Substitutions in an antibody Fv designed against acetyl-coenzyme A synthetase

The target was acetyl-coenzyme A synthetase from Mycolicibacterium, possibly a single domain of it: MSALLTAHWNTVTGALWVKCTSSGDVIADVNGVVDELGAYAALTSAGFSRRANWLIVPGAPHLRSLDVTRTA

The starting Fv, with its heavy chain (HC) and light chain (LC) each numbered sequentially, was: VH: QVQLQQSGPGLVKPSQTLSLTCGISGDSVNWNDIIDNWLRQSPSRGLEWLGRTYYASKWRNDYAVSMKSRITINPDTSRNQFSLQLNSVTPEDTAVYYCARYDYPDSGGVFKYSQVWGRGTLVTVSS VL: QSVLTQPPSASGTPGQRVTISCSGSSSNIGSTSVNWYQQVPGKPPKLLIYYINKRPSGVSDRFSGSKSGTSASLAISGLQSEDEADYYCEAEDSNSGSQVFGGGTKLTVL

Predicted starting complex, target first:
Amino acid sequence: MSALLTAHWNTVTGALWVKCTSSGDVIADVNGVVDELGAYAALTSAGFSRRANWLIVPGAPHLRSLDVTRTA
Amino acid sequence: QVQLQQSGPGLVKPSQTLSLTCGISGDSVNWNDIIDNWLRQSPSRGLEWLGRTYYASKWRNDYAVSMKSRITINPDTSRNQFSLQLNSVTPEDTAVYYCARYDYPDSGGVFKYSQVWGRGTLVTVSS
Amino acid sequence: QSVLTQPPSASGTPGQRVTISCSGSSSNIGSTSVNWYQQVPGKPPKLLIYYINKRPSGVSDRFSGSKSGTSASLAISGLQSEDEADYYCEAEDSNSGSQVFGGGTKLTVL
């Protein structure tokens, strides 16, 4: 089983990053992400795949989370 | 370690304003990473979110739709506090009121999402 | 009525696995992450699970979370007497931007 990876997106600052869930290490970091289409494109360009849509983080309306995997 | 301390009166008469303050002690904060919340809990309504204040490029407030007309939450960064005012209270506002700080790191490292809650303040609205 | 629906109670014996359900809608659980809280009587709620299935530091790996469609589930394996508490689910309402909670489940350890 591949390591669990979580993508995070701050819709206000435009920061997007991917973390290894178990270690907390940041393995990708993208700036200037201003909308949802750009957020999906940033993941694809950085070599990640998703099976779901961005999810609003309860209590943090400017934040999104999304489980991802490395593209094979 | 961050600790939250609540203060304010425990008894308020109907039609008056409920005022509570939450003070934060412990390490300094990155204001971009935190969201400060007020919630309450009662047997009849359960656990209920009231509103929040946070900094994301600018200071922002969000309030529960049911509370919007009566509620104000203000940060006070110089005193490391944030406050709740709830106007025109009724007995249905009787509850334990909680303040809570949510910490959502905006960037990497080994930081994980965390929350700290105050101990709660019972506020009774009664004649 | 709470926006998210949980069973009012659950029970198990030490060592068992129990699950607590949380039902919502497309505007909350269907479009947002889910948090879970443990509340021991006399204390504030404590974050147990965030981002559907992630544990904060200090939370036992006996606790796990999942989500499917508009429902979420908390599982507790290896049930222990100290697990006796109230458990709440939380989501965001994507229409209003409000945090919304389940009504809570009282877990009894027999």

Nothing here rests on a binding experiment, as every structure and outcome is a prediction.

1. LC Gly30Tyr, in CDR-L1, left predicted binding about where it was. The glycine only grazed target Leu55, and the much larger tyrosine did no more, which suggested that the ring had found no surface to rest on. A new contact elsewhere, between HC Ser107 and target Trp17, brought no evident benefit, and the starting design remained the current lead.

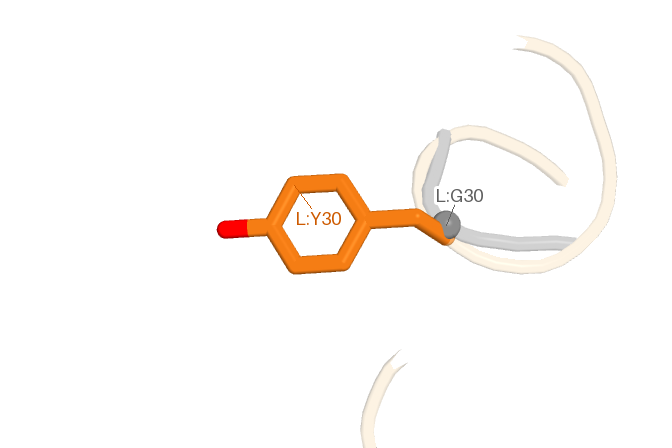
LC Gly30Tyr is shown with the old residue in gray and the new in orange; target residues are blue in the close-ups, but none is near enough to appear here. Here and below, any dashes link polar atoms that lie close in one sampled model; the text follows the consensus of the predictions, so the two can differ.

2. HC Gly108Ala, in CDR-H3, came out level in the prediction. Like the glycine, the alanine merely brushed target Val26, so an added methyl group was apparently too little to make use of that hydrophobic neighbor. LC Tyr51 picked up a contact with target Thr6 and a hydrogen bond to target His8, but the substitution was not kept.

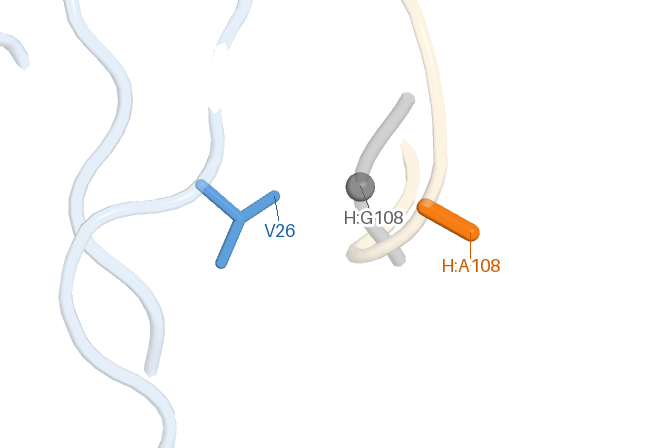
HC Gly108Ala is shown beside target Val26.

3. HC Gly108Pro, at the same position, was predicted to improve binding. Where glycine had hardly reached target Val26, the proline ring lay against target Trp17, Val26 and Asp29. The backbone of HC Asp106 also gained a hydrogen bond to target Asn10, and HC Arg52 met target Gly59, while LC Ser33 drew away from target Pro58. Proline often sits well on aromatic rings and restricts a loop's backbone, so it may have supplied both a fit and a stiffness that alanine could not. This design became the current lead.

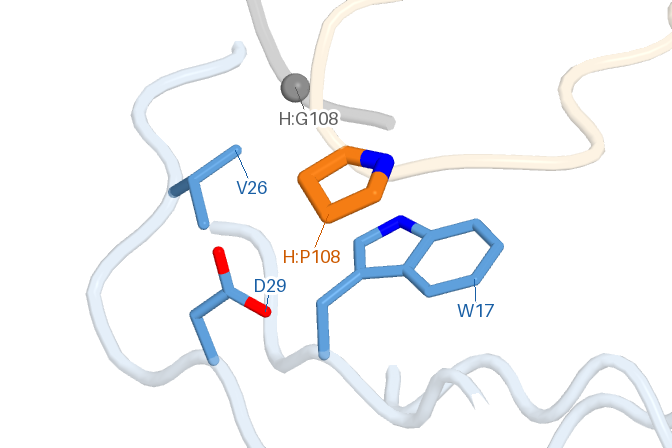
HC Gly108Pro is shown with target Trp17, Val26 and Asp29.

4. LC Glu90Gly, in CDR-L3, made no real difference to expected affinity. The glutamate had rested on target Pro58, which glycine scarcely reached. LC Glu92 also lost its contact with that proline, while LC Ser33 regained one. The side chain at LC position 90 therefore seemed dispensable, though the current lead retained it.

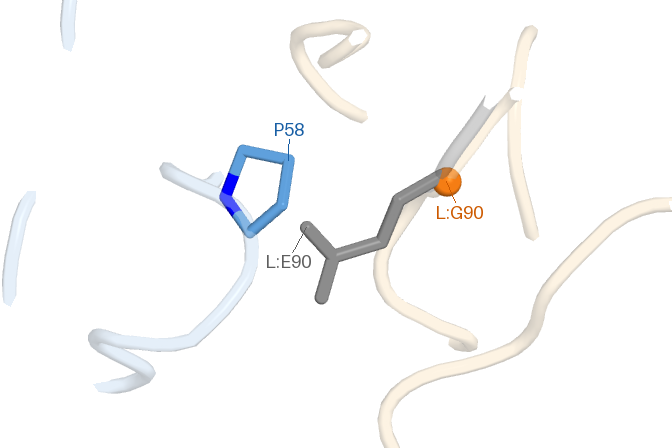
LC Glu90Gly is shown next to target Pro58.

5. HC Arg52Asn in CDR-H2 and HC Tyr104Thr in CDR-H3, made together, were predicted to impair binding. The arginine had lain along target Gly59 and Pro61, whereas the asparagine offered a hydrogen bond to the backbone of target Gly59. The tyrosine had covered target Val57 and Ala60, but the threonine made no lasting contact. The Fv also shifted on the target, and HC Tyr54 and Ala56 parted from target Pro61 and His62, respectively. Shortening two long side chains plausibly removed support for the pose, although neither could be blamed alone. The pair was dropped.

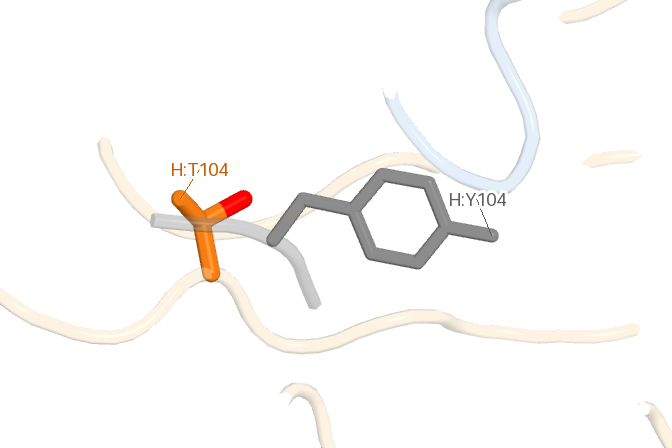
HC Tyr104Thr is shown with the old binder laid onto the new pose and no target residue close enough to draw.

6. With HC Asp106Thr and HC Ser107Gly, neighbors in CDR-H3, the design came out ahead in the prediction. Their own contacts did not explain it: HC residue 106 kept its backbone hydrogen bond to target Asn10, and HC residue 107 still only skimmed target Trp17. Elsewhere, HC Phe111 settled against target Lys19, LC Tyr51 hydrogen-bonded to target His8, and HC Tyr104 exchanged target Val57 for Gly59. Removing a charge, or placing a flexible glycine just before the proline, may have let the loop seat itself better. Both substitutions entered the current lead, with their separate contributions unknown.

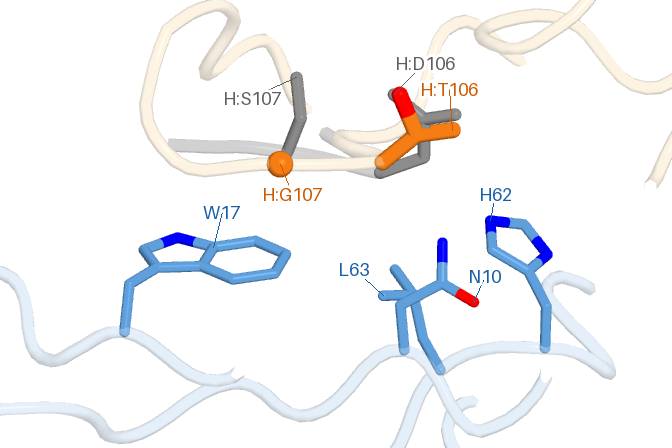
HC Asp106Thr and Ser107Gly are shown among target Asn10, Trp17, His62 and Leu63.

7. LC Thr32Trp, in CDR-L1, was expected to reduce affinity sharply. The threonine had leaned on target Ile56, and the tryptophan reached target Leu55 as well. However, the flanking LC Ser31 and Ser33 both lost their backbone-to-backbone hydrogen bonds with target Ile56. Such bonds need close, well-aligned main chains, and the bulky indole probably pried them apart at a cost that extra hydrophobic contact could not repay. The current lead stood.

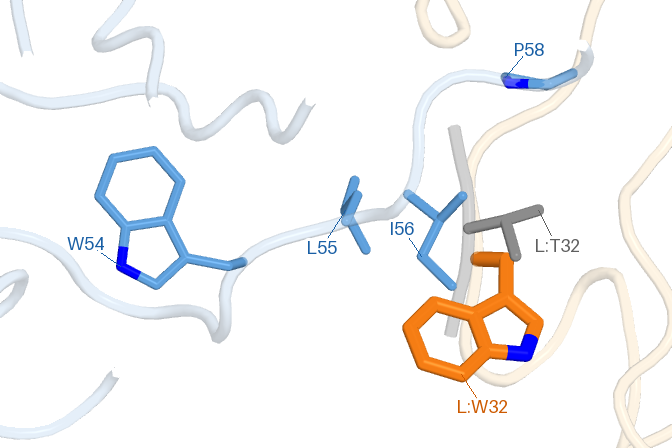
LC Thr32Trp is shown with target Trp54, Leu55, Ile56 and Pro58.

8. Combining HC Phe111Tyr in CDR-H3 with LC Asn35Ser in CDR-L1 left the prediction essentially unchanged. The tyrosine sat more loosely against target Lys19 than the phenylalanine had, and the serine, like the asparagine, was only at the fringe of target Pro58. Changes elsewhere may have offset one another, as when HC Tyr104 regained target Val57 while HC Tyr113 lost it. Neither substitution was carried forward.

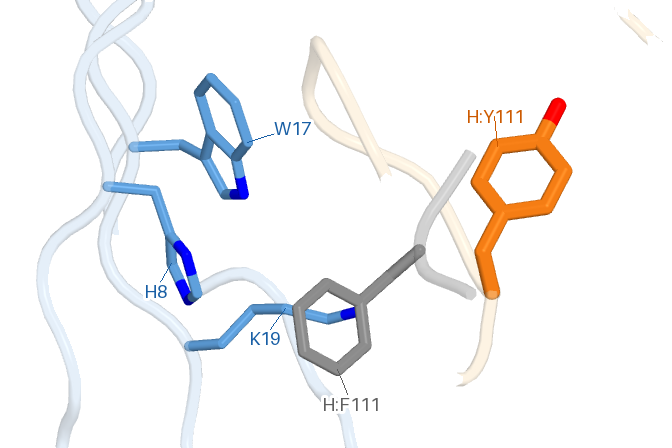
HC Phe111Tyr is shown near target His8, Trp17 and Lys19.

9. LC Ser33Leu, in CDR-L1, was predicted neither to improve nor to impair binding. The main-chain hydrogen bond with target Ile56 survived, and the leucine added hydrophobic contact with target Leu55 and Val57. Meanwhile, LC Lys54 lost its salt bridge to target Asp67 and LC Tyr51 left target Thr6, perhaps canceling the gain. The position had room for a larger residue, but the current lead kept serine.

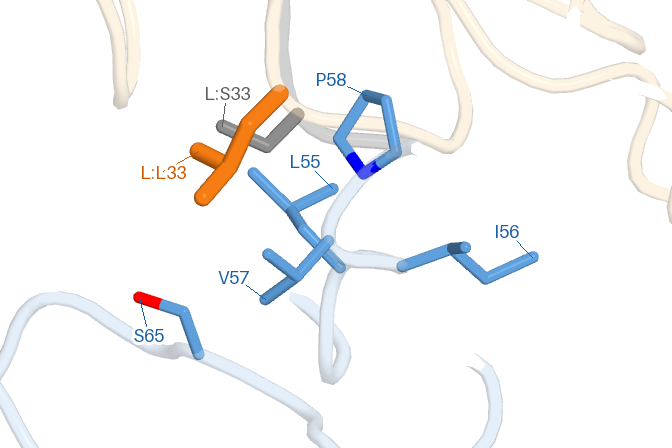
LC Ser33Leu is shown with target Leu55, Ile56, Val57, Pro58 and Ser65.

10. LC Thr32Leu came out far behind in the prediction. The leucine gave up the threonine's contact with target Ile56 and only glanced off target Leu55. LC Ser31 again lost its main-chain bond to target Ile56, and LC Glu92 slipped off target Pro58. Since an aromatic and an aliphatic replacement had both disturbed the backbone pairing, size looked like the shared problem, despite the inviting hydrophobic neighbors. The substitution was discarded.

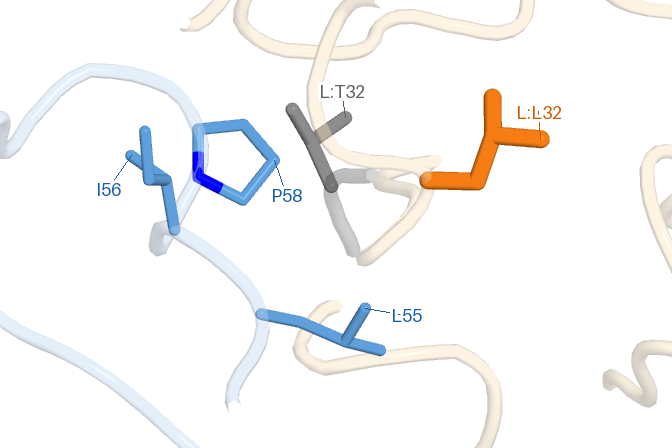
LC Thr32Leu is shown beside target Leu55, Ile56 and Pro58.

11. HC Arg52Glu, a charge reversal in CDR-H2, was expected to reduce affinity. The glutamate touched target Pro61 just as the arginine had, so the local contacts offered no explanation. Farther off, HC Tyr104, HC Tyr113 and LC Tyr51 lost their respective contacts with target Gly59, Val57 and Thr6, while HC Thr106 gained target Leu63. The effect may have been electrostatic or passed through neighboring loops. Arginine stayed in the current lead.

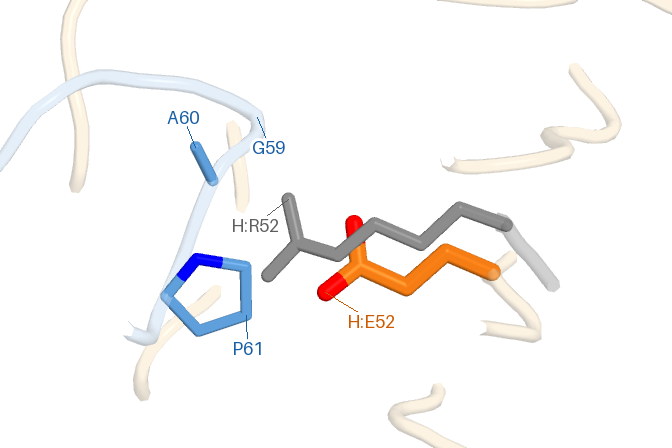
HC Arg52Glu is shown with target Gly59, Ala60 and Pro61.

12. LC Thr32Ser was expected to enhance affinity. The threonine had simply rested against target Ile56, whereas the serine hydrogen-bonded to that residue's backbone, and the flanking main-chain bonds held. Contacts also formed between HC Ala56 and target His62, HC Tyr104 and target Val57, and HC Thr106 and target Leu63. Shedding the methyl group probably let the residue settle into a tight space, a reading consistent with the tryptophan and leucine results. This step gave the new current lead.

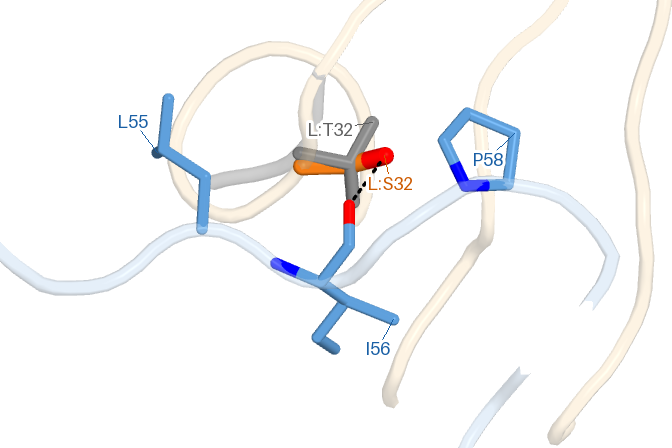
LC Thr32Ser is shown beside target Leu55, Ile56 and Pro58.

13. HC Tyr104Thr, now paired with LC Glu92Gln in CDR-L3, was predicted to impair binding severely. The threonine held on to target Ala60 but lost target Val57, and HC Ala56 and Thr106 gave up the contacts gained in the previous step. The glutamine preserved the glutamate's contact with target Ile56 and its hydrogen bond to the backbone of target Gly59, and also reached target Pro58. Loss of the tyrosine ring, shared with step 5, was the likelier cause, but it was never tested alone, and the contacts did not account for so large a drop. Neither substitution was kept.

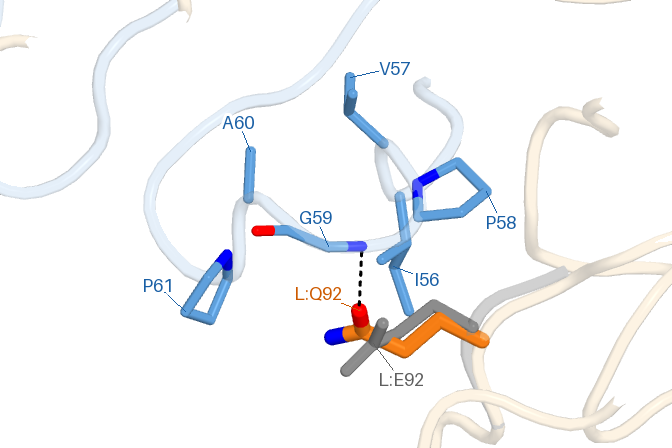
LC Glu92Gln is shown along the target stretch from Ile56 to Pro61.

14. LC Ser33Asp finished about even with the current lead in the prediction. The aspartate maintained the serine's main-chain bond with target Ile56 and its contact with target Pro58, adding a contact with target Leu55 and a hydrogen bond to target Ser65. The cost of stripping water from a carboxylate may have absorbed any benefit. As with leucine here, extra contacts brought no advantage, and serine was retained.

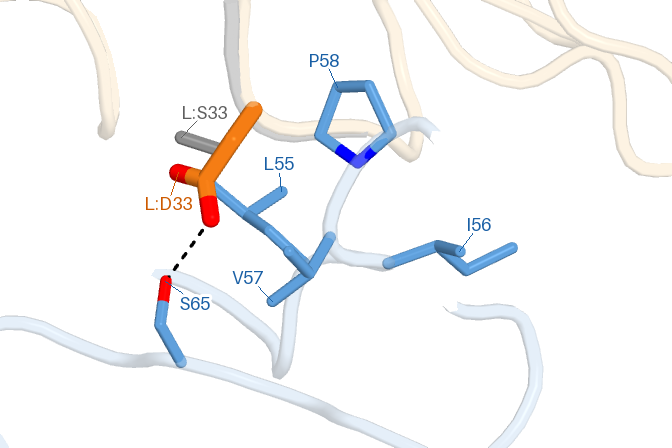
LC Ser33Asp is shown with target Leu55, Ile56, Val57, Pro58 and Ser65.

15. LC Ser31Arg, in CDR-L1, had no appreciable effect on predicted binding. Both residues paired with target Ile56 through the backbone, and the long, charged side chain found no partner of its own. The position appeared to work through its main chain, and the substitution was not adopted.

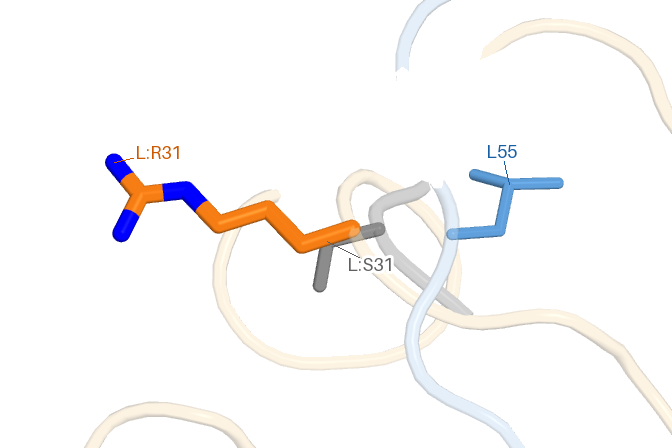
LC Ser31Arg is shown near target Leu55.

The best design overall came from step 12 and was far ahead of the start in the prediction. It carried HC Asp106Thr, Ser107Gly and Gly108Pro together with LC Thr32Ser: VH: QVQLQQSGPGLVKPSQTLSLTCGISGDSVNWNDIIDNWLRQSPSRGLEWLGRTYYASKWRNDYAVSMKSRITINPDTSRNQFSLQLNSVTPEDTAVYYCARYDYPTGPGVFKYSQVWGRGTLVTVSS VL: QSVLTQPPSASGTPGQRVTISCSGSSSNIGSSSVNWYQQVPGKPPKLLIYYINKRPSGVSDRFSGSKSGTSASLAISGLQSEDEADYYCEAEDSNSGSQVFGGGTKLTVL

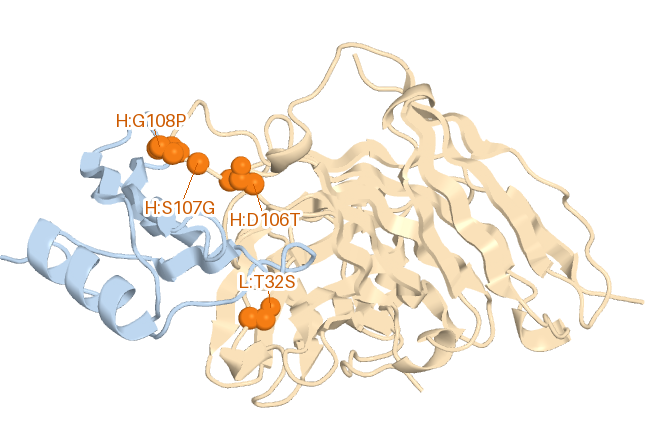
The whole final complex is shown with the target in pale blue, the binder in pale orange and the side chains that differ from the start as orange spheres.

Taken together, the predictions favored a binder that held the target loop from Ile56 to His62 while CDR-H3 reached across to the strand residues Asn10, Trp17 and Lys19. LC positions 31 to 33 anchored target Ile56 through hydrogen bonds to its backbone. A small serine suited LC position 32 best, while LC positions 31 and 33 tolerated the larger or charged residues tried. In CDR-H3, the models preferred proline at HC position 108, against target Trp17 and Val26, preceded by the threonine and glycine pair.

The predictions also favored arginine over glutamate at HC position 52 and, less certainly, keeping the HC Tyr104 ring over target Val57 and Ala60. LC Tyr51 and the salt bridge from LC Lys54 to target Asp67 belonged to the modelled interface too, though neither position was varied. What the predictions argued against most clearly was bulk at LC position 32, where added side-chain contact did not make up for lost backbone pairing.